Interviewer: A threonine, nestled among the binder's side chains, marks this helical site on a DUF892 family protein from an Actinomycetes bacterium.

The target is: MNQRYLPTYLNDHLAAAVAMSNLAGRAASSNAGTGYGDFLEELHHEIAEDRATLERIMERLDVRKDLVKTTAAQVAERLGRLKPNAHLTTYSPLSRLEELEFLELGVNGNLALWRSLRRVASTDDRLDLGELNTLAERAERQRHAIETQRLRAAEEALA

The starting minibinder, 82 residues long, is: SDEDAAIEIVAQLMDSGEYEDIKKLSKDELFSEEVVKILKEIFEDNGLSEEAAIAFIKIVAGKDEAVKDRVKAKYEEIKKSR

Modelled complex:
């Protein structure tokens, strides 16, 4: 497998996955006791597992984690929420809608990652095709489940 | 060093296009007890020191003019490696 771009590609996805995992945890906490709470708790658990699986894949590929990128991504996600708007410091129906949209984008990023690795799995036996198939199917289910919740949240915030 | 780590993180945020949004935070917001605690937690979770988090805050708040050239140089280095 070509090693020129692999560390950058995996580390860009890892940084996004770490930020998404943290966002999912906060979204679950903010929505506890609502009709979104159980869904977001399950999603957070799965996204955290997927991030950990990416780290194990990177270890098997001998790709070192870029802690500067992961730190920067988490800073950007947390501090970006402090931007001025009417609801930035309090949780609102708009907060929920926007968080679900960001989570859906993140899961689509994971799906793209698994499909990319699956496409080249025949070139490197450290990539497990069965594992990558499972991860891609899981990301597809996550994407569809988030979209259902996102549309519900859109109706609550915008109608 | 702690300062070097902070410089690298600022440069990475510049490269990702996210630094300008963070710079819009006022000094009062950046040095608030809440933001400082959040940044220290993030840095520690990634194996970086609390001192690196403080160095990062000082650079973003414009309180460390001496490192501006080093931040720009690191940013240009990152851009060329892509």
């Amino acid at each position: 497998m070509n090693q020129r771009y692999l560390p950058t590609y995996l580390n860009d996805h890892l940084a996004a996955a770490v930020a998404m995992s943290n966002l999912a945890g906060r979204a679950a906490s903010s929505n506890a006791g609502t009709g979104y709470g159980d869904f977001l708790e399950e999603l957070h658990h799965e996204i955290a597992e997927d991030r950990a699986t990416l780290e194990r894949i990177m270890e098997r590929l001998d790709v070192r984690k870029d802690l500067v990128k992961t730190t920067a991504a988490q800073v950007a996600e947390r501090l970006g929420r402090l931007k001025p708007n009417a609801h930035l410091t309090t949780y609102s129906p708009l907060s929920r809608l926007e968080e679900l949209e960001f989570l859906e984008l993140g899961v689509n990023g994971n799906l793209a990652l698994w499909r990319s690795l699956r496409r080249v799995a025949s070139t490197d036996d450290r990539l497990d095709l069965g594992e990558l198939n499972t991860l891609a199917e899981r990301a597809e289910r996550q994407r569809h489940a988030i979209e259902t919740q996102r549309l519900r949240a859109a109706e609550e915030a915008l109608a | 060093s702690d300062e070097d780590a902070a410089i690298e993180i600022v440069a990475q945020l510049m490269d990702s296009g996210e630094y300008e949004d963070i710079k819009k935070l006022s000094k009062d917001e950046l040095f608030s007890e809440e933001v400082v605690k959040i940044l220290k937690e993030i840095f520690e979770d990634n194996g970086l020191s609390e001192e690196a988090a403080i160095a990062f805050i000082k650079i973003v708040a414009g309180k460390d003019e001496a490192v501006k050239d080093r931040v720009k140089a690191k940013y240009e280095e990152i851009k060329k490696s892509r």

How does it sit around that threonine, T71?

Designer: Mainly through the binder's first, second and fourth helices, which cover the target from about V68 to K83. Every structure and binding outcome here is a computational prediction, not a measurement.

Interviewer: In the first round, binder L13, which rests on target A72, gets the mutation L13I. Does that outperform the start?

Designer: No, it is predicted to underperform. Isoleucine keeps A72 and adds target V75, but branching near the backbone may fit this helix less well.

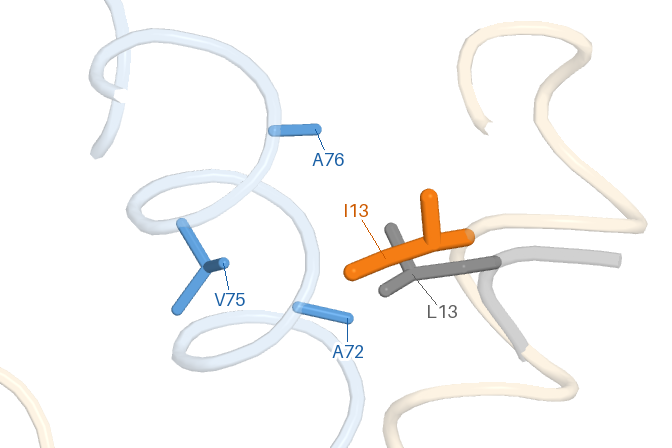
L13I beside target A72, V75 and A76, with the old side chain gray, the new one orange and target residues blue. Throughout, dashed lines are the polar contacts of just the one model drawn; the text counts only contacts that most of the models share.

Interviewer: I22 lies against target L79, and F43 against T71. What's the likely effect of I22V+F43K?

Designer: Likely a large loss in binding, with no reliable docked structure. Trimming one hydrophobic contact and charging another could both hurt.

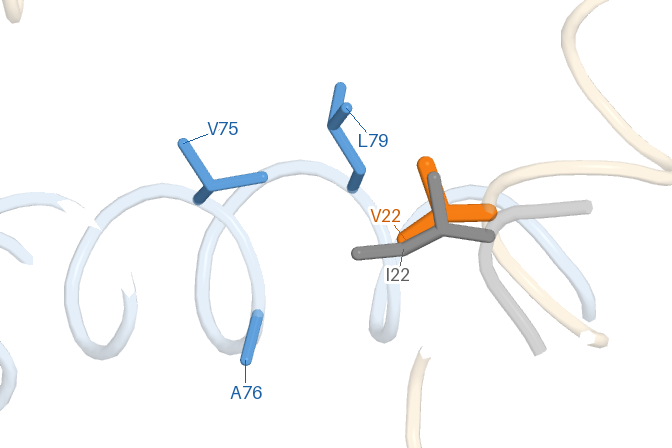
I22V with target V75, A76 and L79.

Interviewer: I42, in the fourth helix, spans target T71, Q74, V75 and R78. Is I42Y an improvement or a regression?

Designer: A large predicted regression, without a dependable pose. Tyrosine is probably too bulky for so enclosed a position.

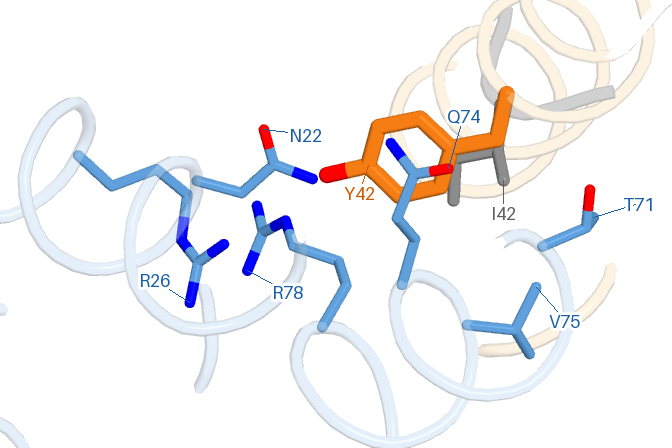
I42Y with target T71, Q74, V75 and R78.

Interviewer: Back at L13, over target A72, does L13F enhance binding?

Designer: No, predicted binding drops sharply, although the ring reaches target A72, V75 and A76. The binder's terminal R82 also comes near target K69, pairing like charges. The ring may force an awkward fit.

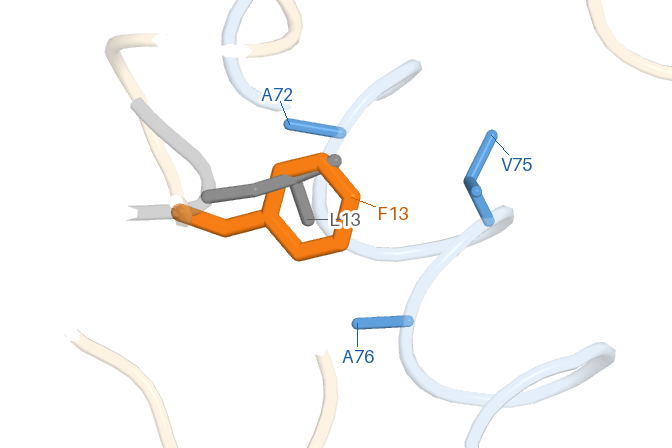
L13F with target A72, V75 and A76.

Interviewer: I38 leans on target R78. Does I38A outperform the working design?

Designer: No, they are predicted to perform alike. Alanine still meets R78, so the extra bulk seems dispensable. I38 stays.

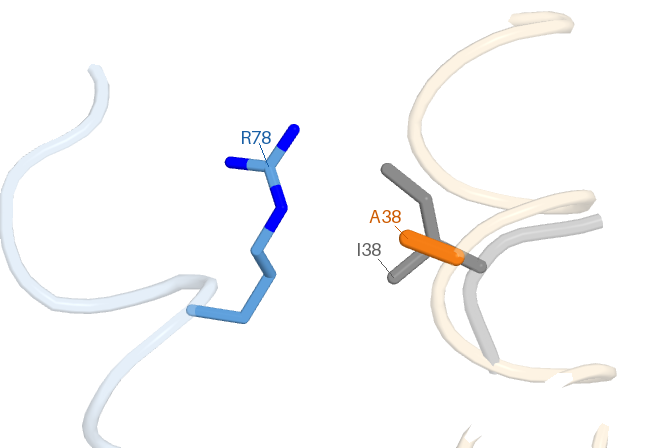
I38A with target R78.

Interviewer: F43 touches target T71, while N46 touches it too and hydrogen-bonds to T70. What should we expect from F43L+N46H?

Designer: Likely a large loss in binding; the complex becomes uncertain. Either the smaller hydrophobe or the bulkier polar group could disturb the packing around T71.

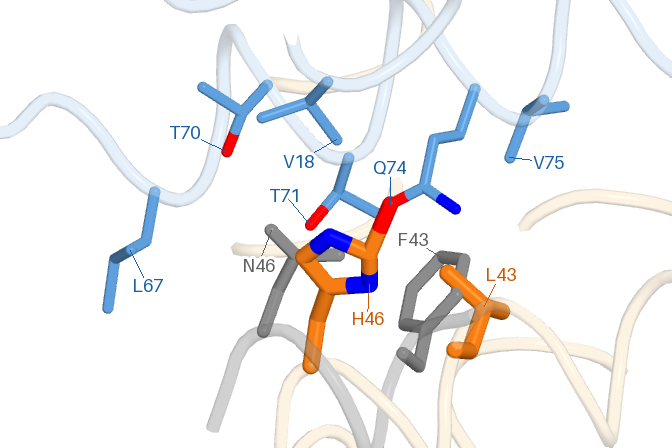
F43L+N46H with target T70, T71, Q74 and V75.

Interviewer: And F43E alone, replacing that ring against target T71: improvement or regression?

Designer: A predicted regression. Glutamate makes no lasting target contact, and neighbors rearrange, with binder L39 leaving target V75 and I9 leaving V68. The ring probably supports the surrounding hydrophobic cluster.

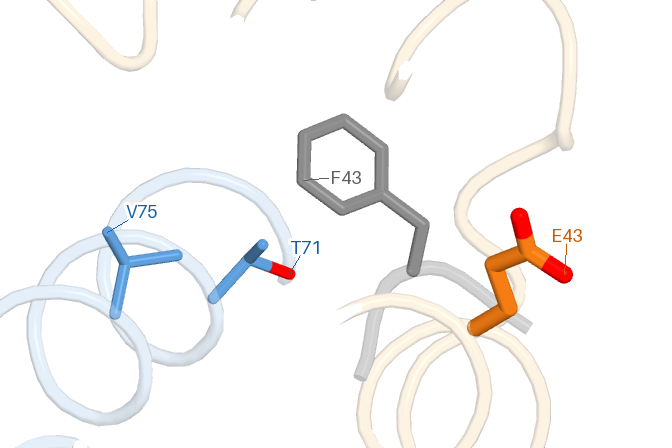
F43E with target T71 and V75.

Interviewer: In the first helix, E8 touches target V68, and I9 covers V68, T71 and A72. Does E8R+I9R enhance binding?

Designer: No, it greatly reduces predicted binding, leaving no credible pose. Arginine may suit I9's uncharged patch poorly, though the charge reversal at E8 could also matter.

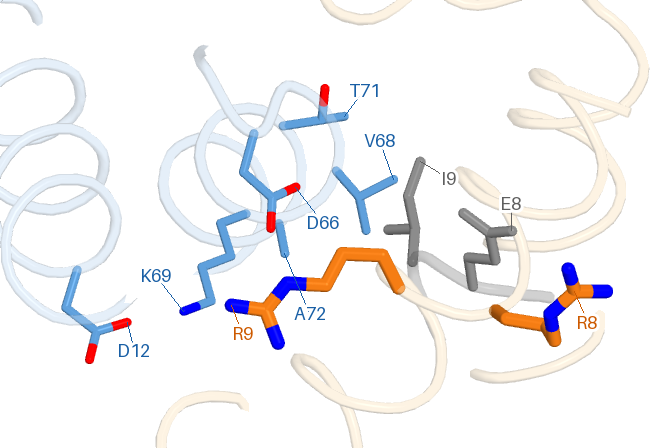
E8R+I9R laid onto the earlier pose, with target V68, K69, T71 and A72.

Interviewer: L48, in a loop, also contacts target T71. Does L48R outperform the working design?

Designer: Yes, it is predicted to, and it becomes the working design. Arginine only brushes target V68, but binder Q12 now reaches V68 and L13 reaches A76. Perhaps a polar loop residue lets the first helix settle better.

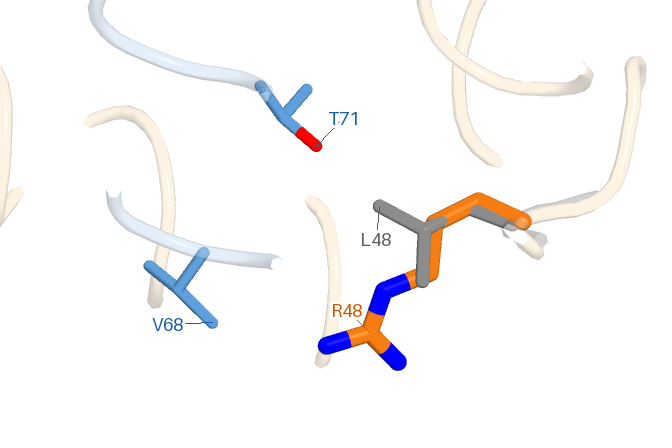
L48R with target V68 and T71.

Interviewer: E34, in the fourth helix, just grazes target L88. What's the likely effect of E34I?

Designer: Likely a large loss in binding, with no convincing placement. So faint a contact doesn't explain that; glutamate may help the binder's own helix.

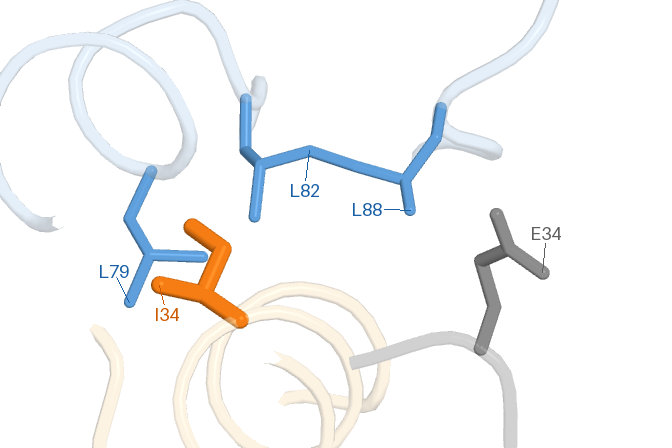
E34I laid onto the earlier pose, with target L79, L82 and L88.

Interviewer: E18 rests on target A76, while binder K68, in the sixth helix, has no consistent target contact. Is E18D+K68R an improvement or a regression?

Designer: A large predicted regression, and the docking is unreliable. Aspartate's shorter reach could matter, but this round cannot separate the two mutations.

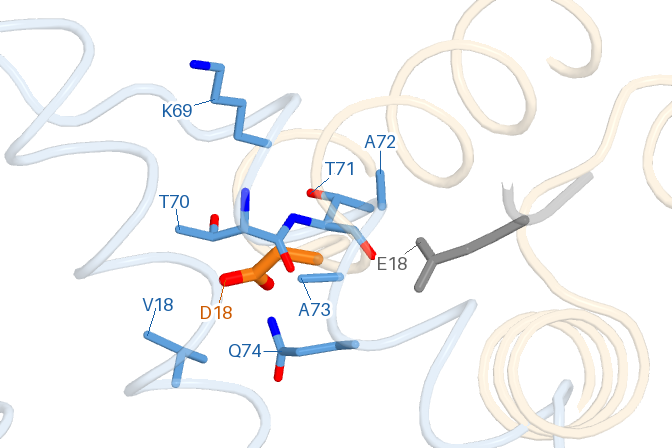
E18D laid onto the earlier pose, with target residues including A72, A73 and Q74.

Interviewer: I9 sits against target T71 and A72, and I38 against R78. Does I9M+I38W enhance binding?

Designer: No, expected binding falls steeply, with no trustworthy pose. Flexible methionine may fit loosely, or tryptophan may crowd R78.

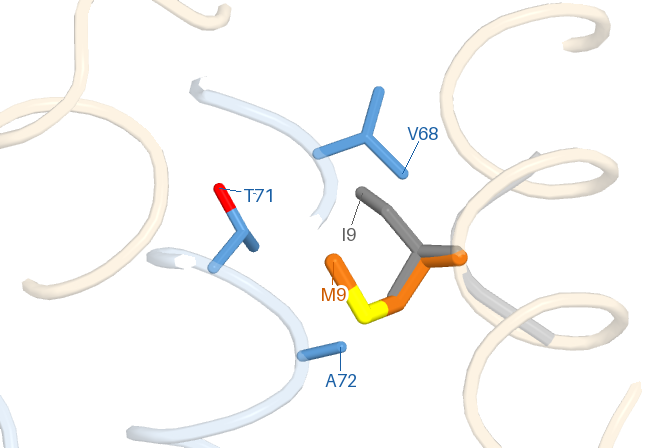
I9M laid onto the earlier pose, with target V68, T71 and A72.

Interviewer: L13 now covers target A72 and A76. Does L13K outperform the working design?

Designer: No, it is predicted to underperform badly, and no clear complex emerges. Alanines offer a charge nothing to pair with. Given isoleucine and phenylalanine earlier, both shape and hydrophobicity seem to count.

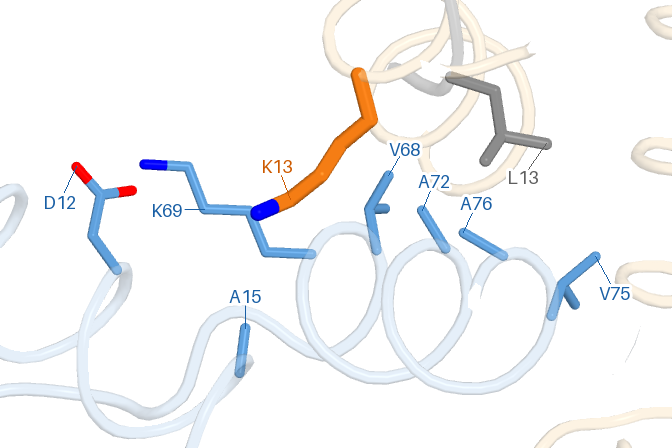
L13K laid onto the earlier pose, with target A72, V75 and A76.

Interviewer: N46 now hydrogen-bonds to target T70 and Q74 and lies against T71. What's the likely effect of N46D?

Designer: Likely a large loss in binding. Aspartate still hydrogen-bonds, to Q74 and to T71, including its backbone, but loses T70. These neutral partners may compensate poorly for a partly buried charge.

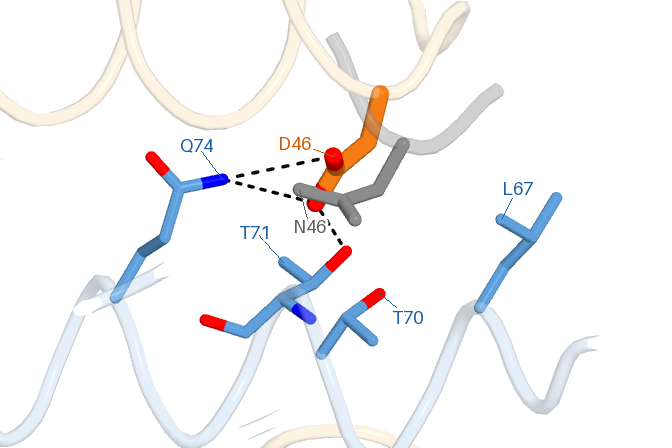
N46D with target T70, T71 and Q74.

Interviewer: Starting from the same asparagine contacts, is N46E an improvement or a regression?

Designer: A large predicted regression, even though glutamate keeps the bonds to target T70 and Q74 and the contact with T71. Both acids retain hydrogen bonds, which points to charge as the problem.

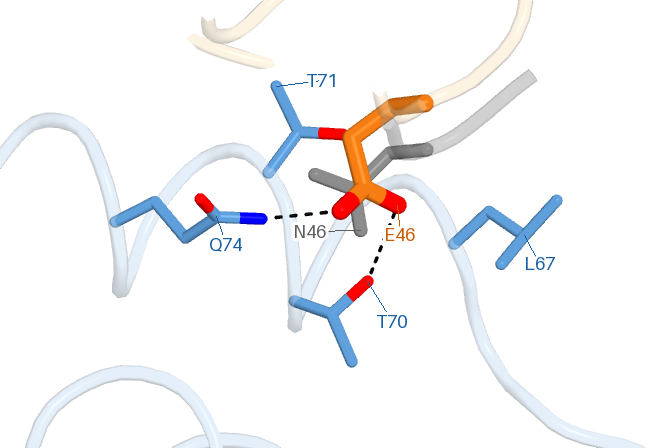
N46E with target T70, T71 and Q74.

Interviewer: V35 skims target L79 and L82, and binder K68 still has no regular partner. Does V35I+K68R enhance binding?

Designer: Yes, it enhances predicted binding, and both mutations join the working design. Isoleucine settles against L79, while R68 makes no lasting target contact. Fuller hydrophobic packing is a plausible cause, but neither mutation appears alone.

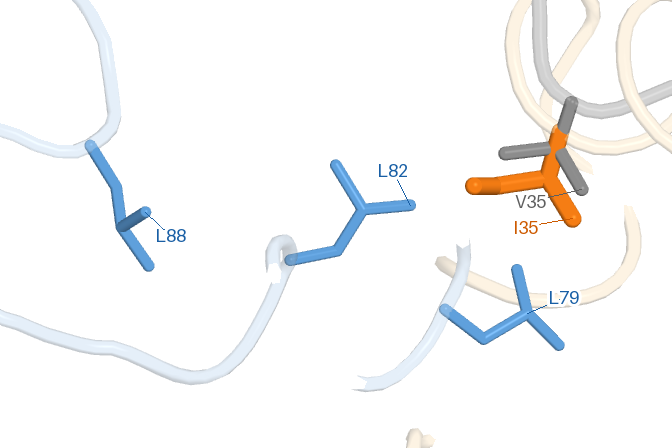
V35I with target L79, L82 and L88.

Interviewer: I9 holds target T71 and A72, and R48 brushes V68. Does I9E+R48I outperform the working design?

Designer: No, it is predicted to underperform by far, with no secure pose. It puts a charge on a hydrophobic contact and removes the helpful arginine; either could be responsible.

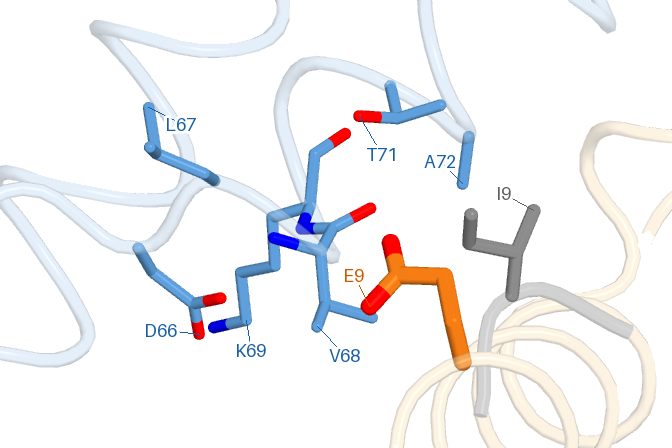
I9E laid onto the earlier pose, with target V68, T71 and A72.

Interviewer: I42 spans target T71, Q74, V75 and R78, and N46 bonds to T70 and Q74. What's the likely effect of I42Y+N46Y?

Designer: Likely a large loss in binding, again without a reliable complex. I42Y alone behaves similarly, so this says little about N46Y.

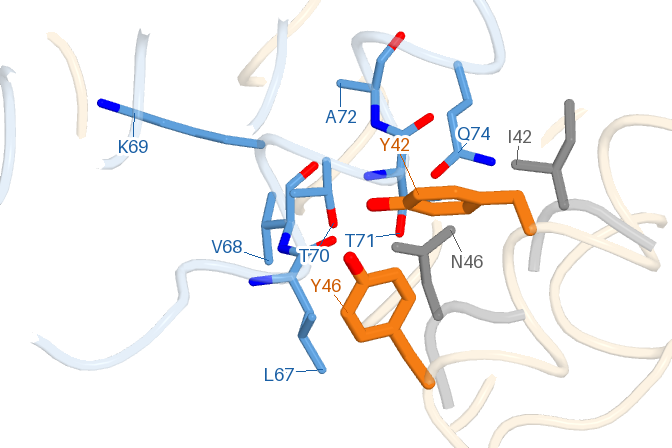
I42Y+N46Y laid onto the earlier pose, with target T70, T71 and Q74.

Interviewer: Which design comes out best overall?

Designer: The one carrying V35I+L48R+K68R, with a confidently modelled interface and far better predicted binding than the start.

Its sequence is: SDEDAAIEIVAQLMDSGEYEDIKKLSKDELFSEEIVKILKEIFEDNGRSEEAAIAFIKIVAGKDEAVRDRVKAKYEEIKKSR

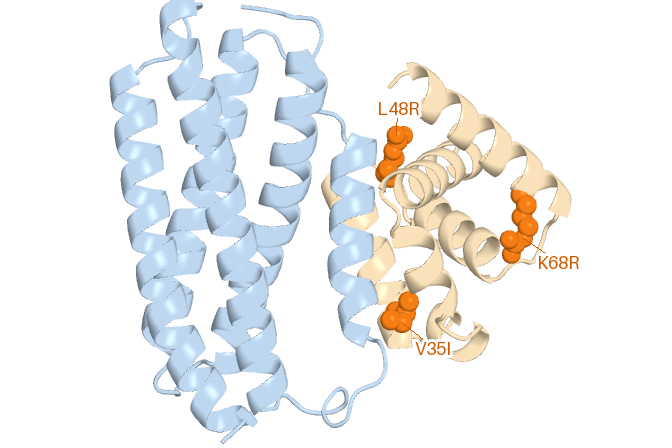
The final complex, with the target pale blue, the binder pale orange and the side chains of V35I+L48R+K68R as orange spheres.

Interviewer: So what does this target want from a binder?

Designer: The predictions favor closely fitted hydrophobic side chains along the target's T71, A72, V75, A76 and L79. On the binder, that means leucine at 13, isoleucine at 42 and phenylalanine at 43, supported by I9, I22, I35, L39 and F56, whose individual contributions are less certain. They favor neutral asparagine at 46, hydrogen-bonding to target T70 and Q74. At the margins, arginine beats leucine at 48 and glutamate beats isoleucine at 34, while 38 tolerates alanine. They disfavor aromatic rings at 13 and 42, lysine at 13, and acids at 43 and 46, even where a substitution adds contacts or keeps its hydrogen bonds.